The target is ClpS, the adapter protein of the ATP-dependent Clp protease, from Leptospira biflexa serovar Patoc. The site is a largely helical surface that mixes aromatic, aliphatic and charged side chains.

Target sequence: MSESNRKSYTDFNVELLEKEKQKKKLKKPDRYKVILINDDYTPQEFVVYVLAVVFRKSMDESRQIMWRAHTEGSAVCGVYSLDIARTKVAEVHKLADDAGHPLQCQLAKEEEE

The starting design is a helical minibinder of 63 residues: SMTPKEDVEKFLEFLLNSSFGLDMMRKFFKRFIKNLDAESGLGEEEKAEYFRMLQEVLRKKAQ

Predicted structure:
């Protein structure tokens, strides 16, 4: 990073940290659903594999989630903090890209009940 | 709940019945064991047993 970016980054980060502290003081940290999106090209067996290794689902649960995505267009794979949810999405996309499949996940903020 | 060995057996059954090629089966099993080890803390002898089970599955698939 350049010298000017470093200075601006430092001042900006302090303000952001103070705002984040105030948000946490007022409410619980947000959680995010990781949602598997069905597509017509990714093999169902590959989806089952991804669910088992990325989301640590049992084989029975992995098949259930895969089938739900197939029948309903999408399915929730798990709920995590934002940073973990982003990591899970990235892992899915990397495995799919390495295997030549278009499989995608999306994030959706979990609403408070 | 399932023991690690039961998880491995079910994953191997899945691989055996899949259309994946042998190299993909090896790659996927390595990833599965890595994640299971991180979650459950597997001993080296236990992992060696699981990879021997993989070799048997690969042998069946190749026939």
């Amino acid at each position: 990073m350049s010298e000017s970016n470093r200075k601006s980054y430092t001042d900006f980060n302090v303000e952001l940290l103070e705002k984040e502290k105030q948000k946490k003081k007022l409410k619980k940290p947000d959680r995010y659903k990781v949602i598997l999106i069905n597509d017509d090209y990714t093999p169902q067996e590959f989806v089952v594999y991804v669910l088992a290794v990325v989301f640590r689902k049992s084989m029975d649960e992995s098949r259930q989630i895969m089938w739900r995505a197939h029948t309903e267009g999408s399915a929730v794979c798990g709920v995590y903090s934002l940073d973990i949810a982003r990591t899970k999405v990235a892992e899915v996309h990397k495995l799919a890209d390495d295997a030549g499949h278009p499989l995608q996940c999306q994030l959706a903020k979990e609403e408070e009940e | 709940s399932m023991t690690p060995k039961e998880d491995v057996e079910k994953f191997l059954e899945f691989l055996l019945n899949s259309s994946f090629g042998l190299d993909m089966m090896r790659k996927f099993f390595k990833r599965f064991i890595k994640n299971l080890d991180a979650e459950s803390g597997l001993g080296e002898e236990e992992k060696a047993e699981y990879f021997r089970m993989l070799q048997e599955v690969l042998r069946k698939k190749a026939q």

All structures and outcomes described here are computed, and none is measured. Each mutant is made from, and compared with, the best design so far, called the parent. Substitutions are always in the binder.

## F20N/E39W

Binder F20, in a loop, rests against target E45 and F46, while E39 in helix 2 meets target R56. Should F20N/E39W be avoided?

Yes, predicted binding drops sharply. The mutant has no reliable placement on the target. Losing a nonpolar loop contact may be responsible, but the bulky tryptophan could also contribute.

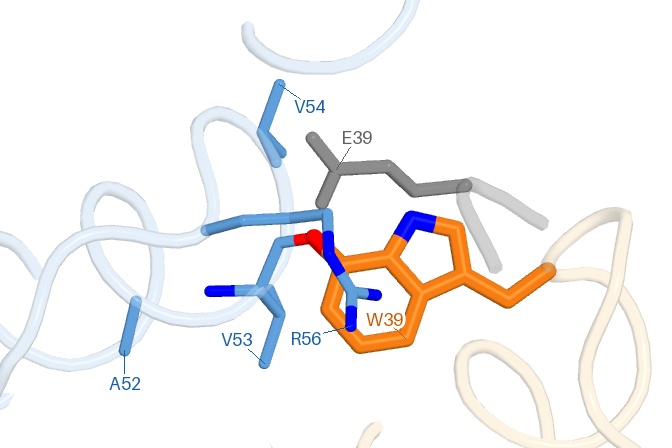
E39W near target V53, V54 and R56, with the parent overlaid on the new pose; the old side chain is gray, the new one orange and target residues blue. In every panel, a dashed line is a polar contact in that particular model; the discussion ignores those that don't recur across predictions.

## F11Y

F11, in the binder's first helix, packs against target Y49 and M59. Is predicted binding lower or higher after F11Y?

Much lower, and the binder's position becomes uncertain. Tyrosine adds only a hydroxyl, which suggests that this spot lacks either room or a hydrogen-bond partner for it.

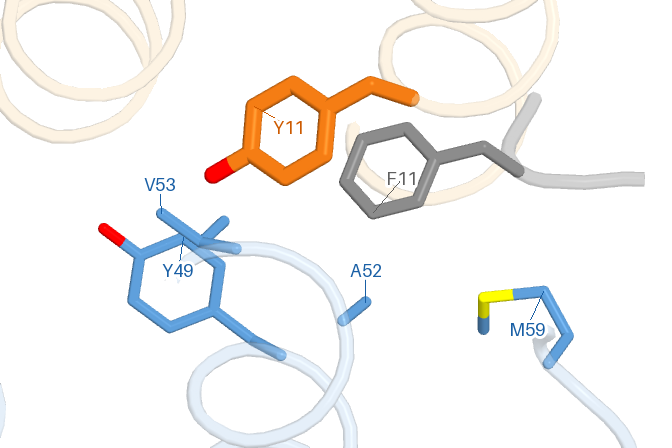
F11Y among target Y49, A52, V53 and M59.

## M2K/S19K

Binder M2 has no lasting target contact, whereas loop residue S19 hydrogen-bonds to target E45 through both backbone and side chain. How does M2K/S19K look for binding?

Poor; modelled binding deteriorates. K2 makes no steady contact either, K19 keeps only the backbone bond, and binder R31 gains contact with target Y49. The lost serine bond is the likelier cause, since lysine forms no salt bridge to replace it.

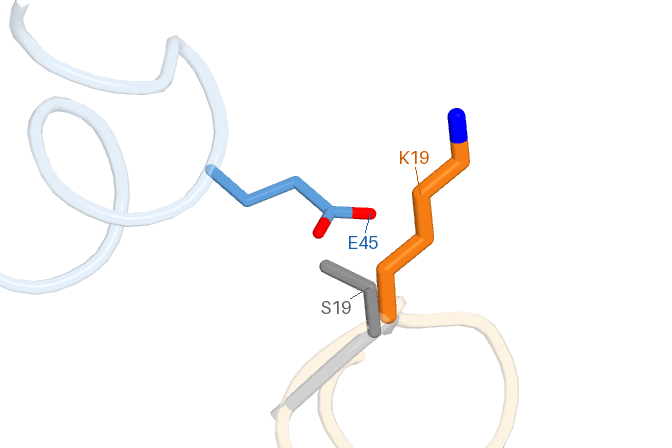
S19K beside target E45.

## F14I/S19R

Binder F14, in helix 1, lies across target E45, V48, Y49 and M59, and S19 bonds to that same glutamate. Is F14I/S19R expected to be a poorer binder than the parent?

Yes, far poorer, and it sits differently. I14 contacts target F46 and Y49, while R19 forms a salt bridge and a backbone hydrogen bond with target D98, close to the like charge of target K94. These contacts apparently cannot replace the original arrangement.

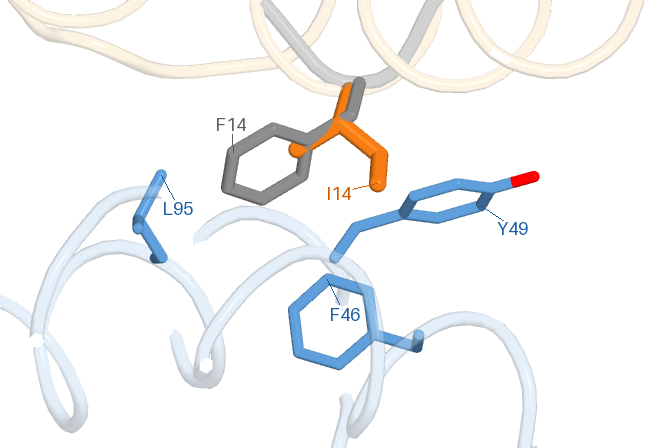
F14I with target F46, Y49 and L95, the parent overlaid on the new pose.

## F11Y/F14I

Binder F11 and F14 both touch target Y49 and M59. Should F11Y/F14I be avoided?

Yes, computed binding falls steeply, and no dependable pose emerges. F11Y is already damaging alone, so this mutant says little about the isoleucine.

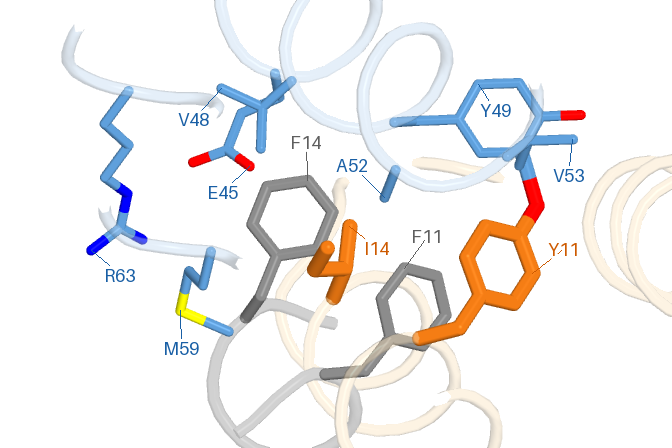
F11Y/F14I with target E45, V48, Y49, V53 and M59.

## S18N/F20H

In the binder's loop, S18 only grazes target E45, while F20 leans on target E45 and F46. Is predicted binding lower or higher after S18N/F20H?

Far lower, with no trustworthy placement. Histidine keeps a ring but is more polar, which may suit target F46 poorly, though its effect cannot be separated from that of S18N.

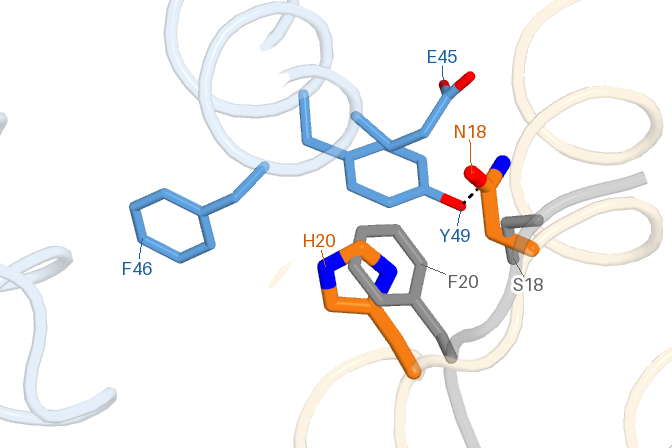
S18N/F20H near target E45, F46 and Y49.

## E39D

Binder E39 lies against target R56. How does E39D, which shortens the side chain, look for binding?

Unremarkable, with predicted binding about the same, so the parent stays. D39 keeps the contact and forms a salt bridge with target R56, and binder R31 pairs with target E91. Such pairs may add little where water competes for the charges.

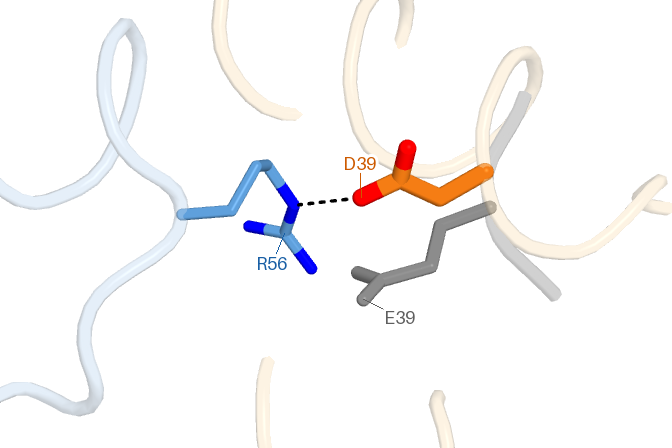
E39D beside target R56.

## N35Y

Binder N35, in helix 2, hydrogen-bonds to the backbone of target V53. Is N35Y predicted to be a poorer binder than the parent?

Yes, much poorer. Y35 touches target V53 and E91, bonding to the glutamate in place of the backbone. Binder F11 trades target M59 for V53, and binder R31 leaves V53 and pairs with target D98. Asparagine's short amide probably fits a backbone contact that tyrosine overshoots.

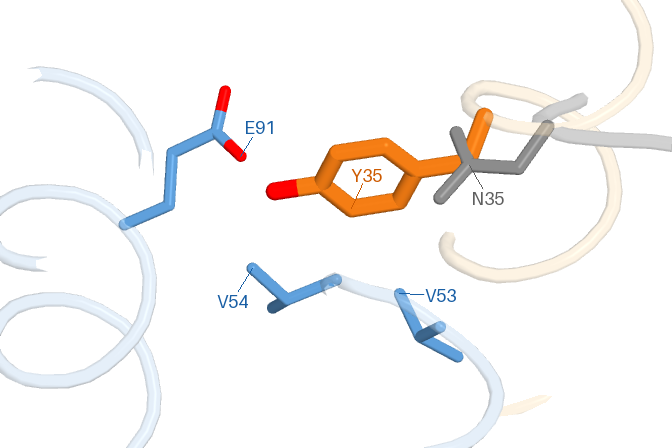
N35Y with target V53, V54 and E91.

## F14N/S18Y

Binder F14 covers target E45, V48, Y49 and M59, while S18 just brushes the glutamate. Should F14N/S18Y be avoided?

Yes, expected binding is far weaker, and the pose is unresolved. A small polar amide is probably a poor replacement for the broad ring, although the added bulk at position 18 may matter too.

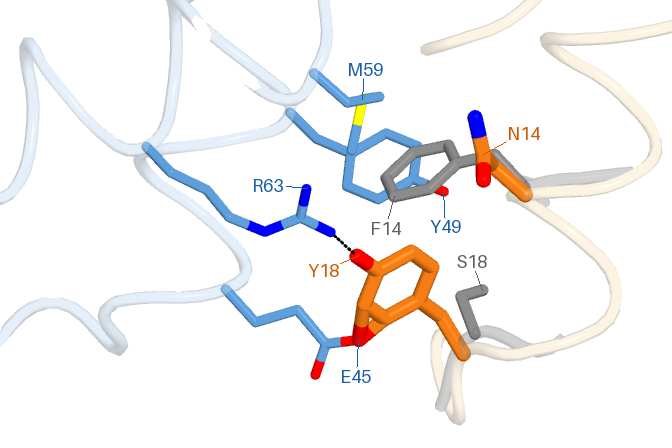
F14N/S18Y near target E45, Y49, M59 and R63, with the parent overlaid on the new pose.

## F20G/F28V

Binder F20 contacts target E45 and F46, and F28 in helix 2 contacts target F46 and Y49. Is modelled binding lower or higher after F20G/F28V?

Lower by a wide margin, with no clear docking position. Removing both rings plausibly leaves target F46 uncovered, and glycine may also loosen the loop.

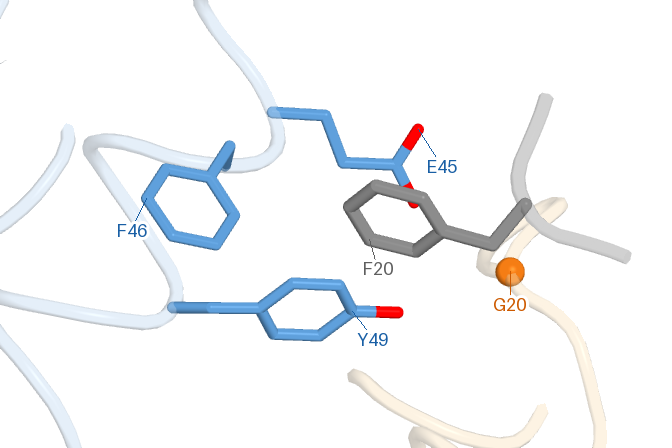
F20G with target E45, F46 and Y49.

## F28M/E39Y

Binder F28 sits against target F46 and Y49, and binder E39 against target R56. How does F28M/E39Y look for binding?

Unfavorable; predicted binding weakens. M28 retains only Y49, and Y39 still meets R56. Binder K10 gains a salt bridge to target D60, but binder S19 loses its side-chain bond to target E45. The losses around E45 and F46 may explain the decline, though neither substitution is tested alone.

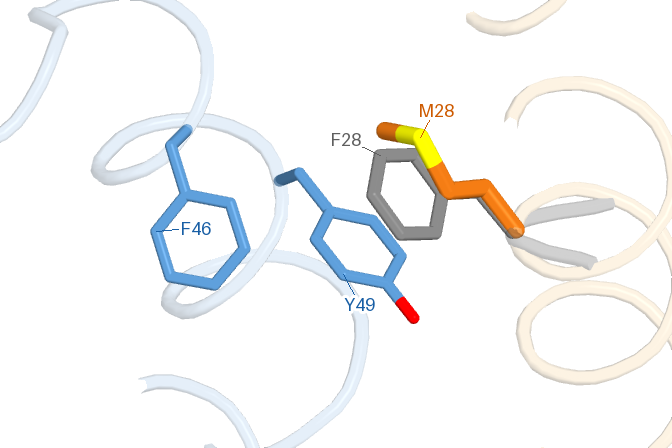
F28M beside target F46 and Y49.

## K10E/F20I

Binder K10, in helix 1, scarcely reaches target M59, while F20 rests on target E45 and F46. Is K10E/F20I expected to be a poorer binder than the parent?

No, it is predicted to be slightly better, and it becomes the parent. E10 has no steady contact, and I20 touches target E45 and Y49. Binder L15 and the F14 backbone also engage Y49, though F14 lets go of target E45 and V48, and binder F11 moves from target M59 to V53. Position 20 may need nonpolar bulk more than a ring, but either substitution could supply the gain.

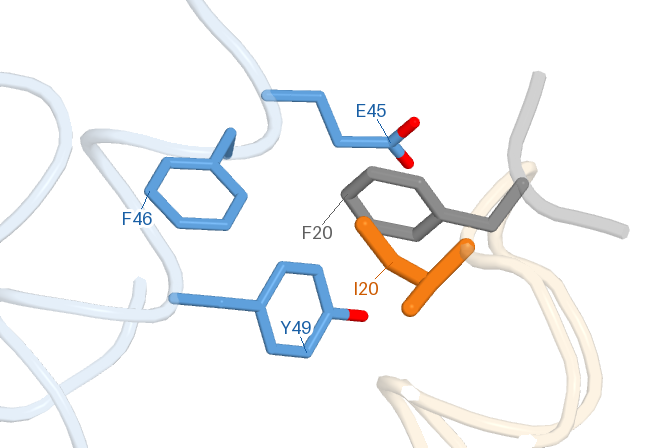
F20I with target E45, F46 and Y49.

## F28G/F51E

In this parent, binder F28 contacts target F46, Y49, V50, V53 and L95, while F51 in helix 3 has no stable target contact. Should F28G/F51E be avoided?

No, it boosts predicted binding, and both substitutions carry forward. The G28 backbone hydrogen-bonds to target Y49, and E51 stays out of steady contact. Binder E10, F11 and F14 gain target M59, A52 and V48, respectively. Target Y49 loses its bond to the F14 backbone and its contact with binder S18, and binder M24 leaves target F46. Removing the ring may let helix 2 settle against Y49, although an indirect effect of F51E remains possible.

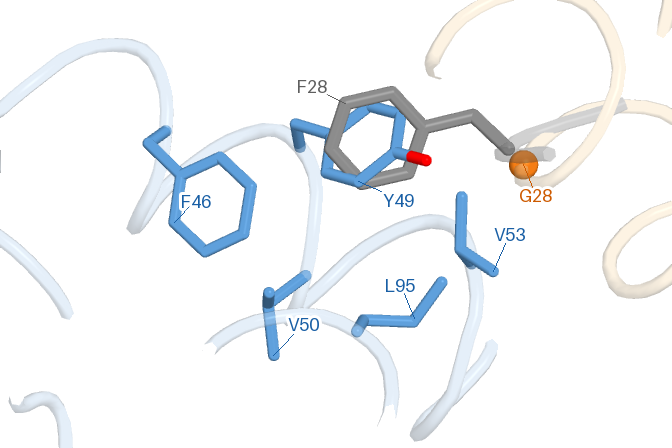
F28G among target F46, Y49, V50, V53 and L95.

## I20D/N35W

Binder I20 now lies on target F46 and Y49, while N35 bonds to the target's V53 backbone and touches its R56. Is computed binding lower or higher after I20D/N35W?

Much lower, and no convincing pose remains. Either substitution could be responsible: aspartate brings charge to an aromatic patch, and tryptophan replaces the small amide with a large ring, as N35Y does.

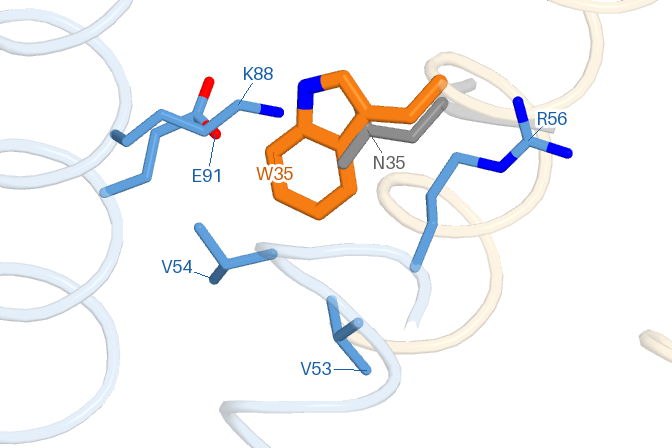
N35W near target V53, V54, R56, K88 and E91.

## R31L

Binder R31, in helix 2, touches target V53 and E91 and forms a salt bridge with the latter. How does R31L look for binding?

Mildly promising: predicted binding improves slightly, and the substitution is kept. L31 holds both packing contacts without the salt bridge, and binder N35 gains a hydrogen bond to the backbone of target V54. Packing seems to matter more than charge here.

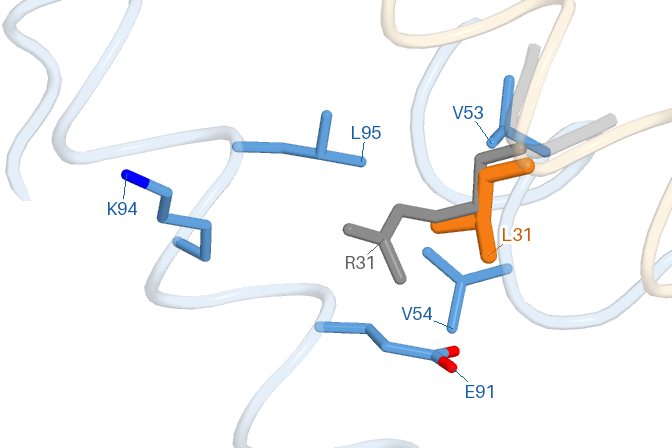
R31L with target V53, V54, E91, K94 and L95.

## What does this target want from a binder?

The best design overall carries K10E/F20I/F28G/R31L/F51E. It is predicted to bind far better than the start, with a confidently modelled interface.

Final sequence: SMTPKEDVEEFLEFLLNSSIGLDMMRKGFKLFIKNLDAESGLGEEEKAEYERMLQEVLRKKAQ

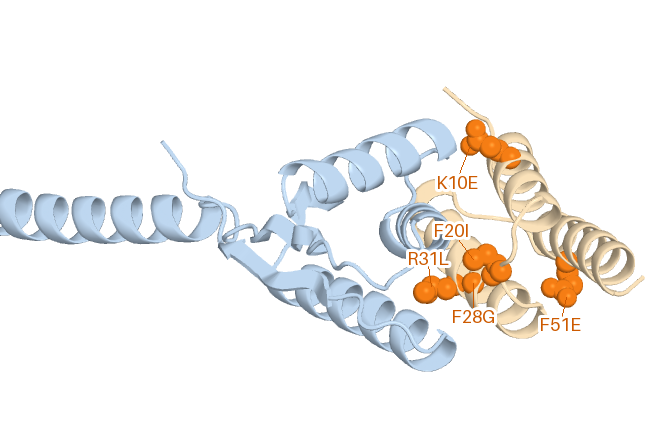
The whole final complex, with the target pale blue, the binder pale orange and side chains that differ from the start as orange spheres.

The predictions favor a nonpolar face built around target Y49. Binder F11 and F14 supply phenyl rings, supported by L15 and a hydrophobic residue at position 20. In helix 2, M24 reaches target Y49 and L95, while L31 and F32 cover target V53. Glycine suits position 28, at least alongside I20 and E51.

Small polar side chains are favored at binder S19, beside target E45, and at binder N35, against the backbone of target V53 and V54. Binder D7 and E39 pair with target R56, and binder K27 with target D98; either acid serves at position 39.

The clearest things to avoid, according to the predictions, are tyrosines at binder positions 11 and 35. Paired substitutions also argue, less directly, against shrinking F14, placing a long basic side chain at 19, or putting glycine or a polar residue at 20.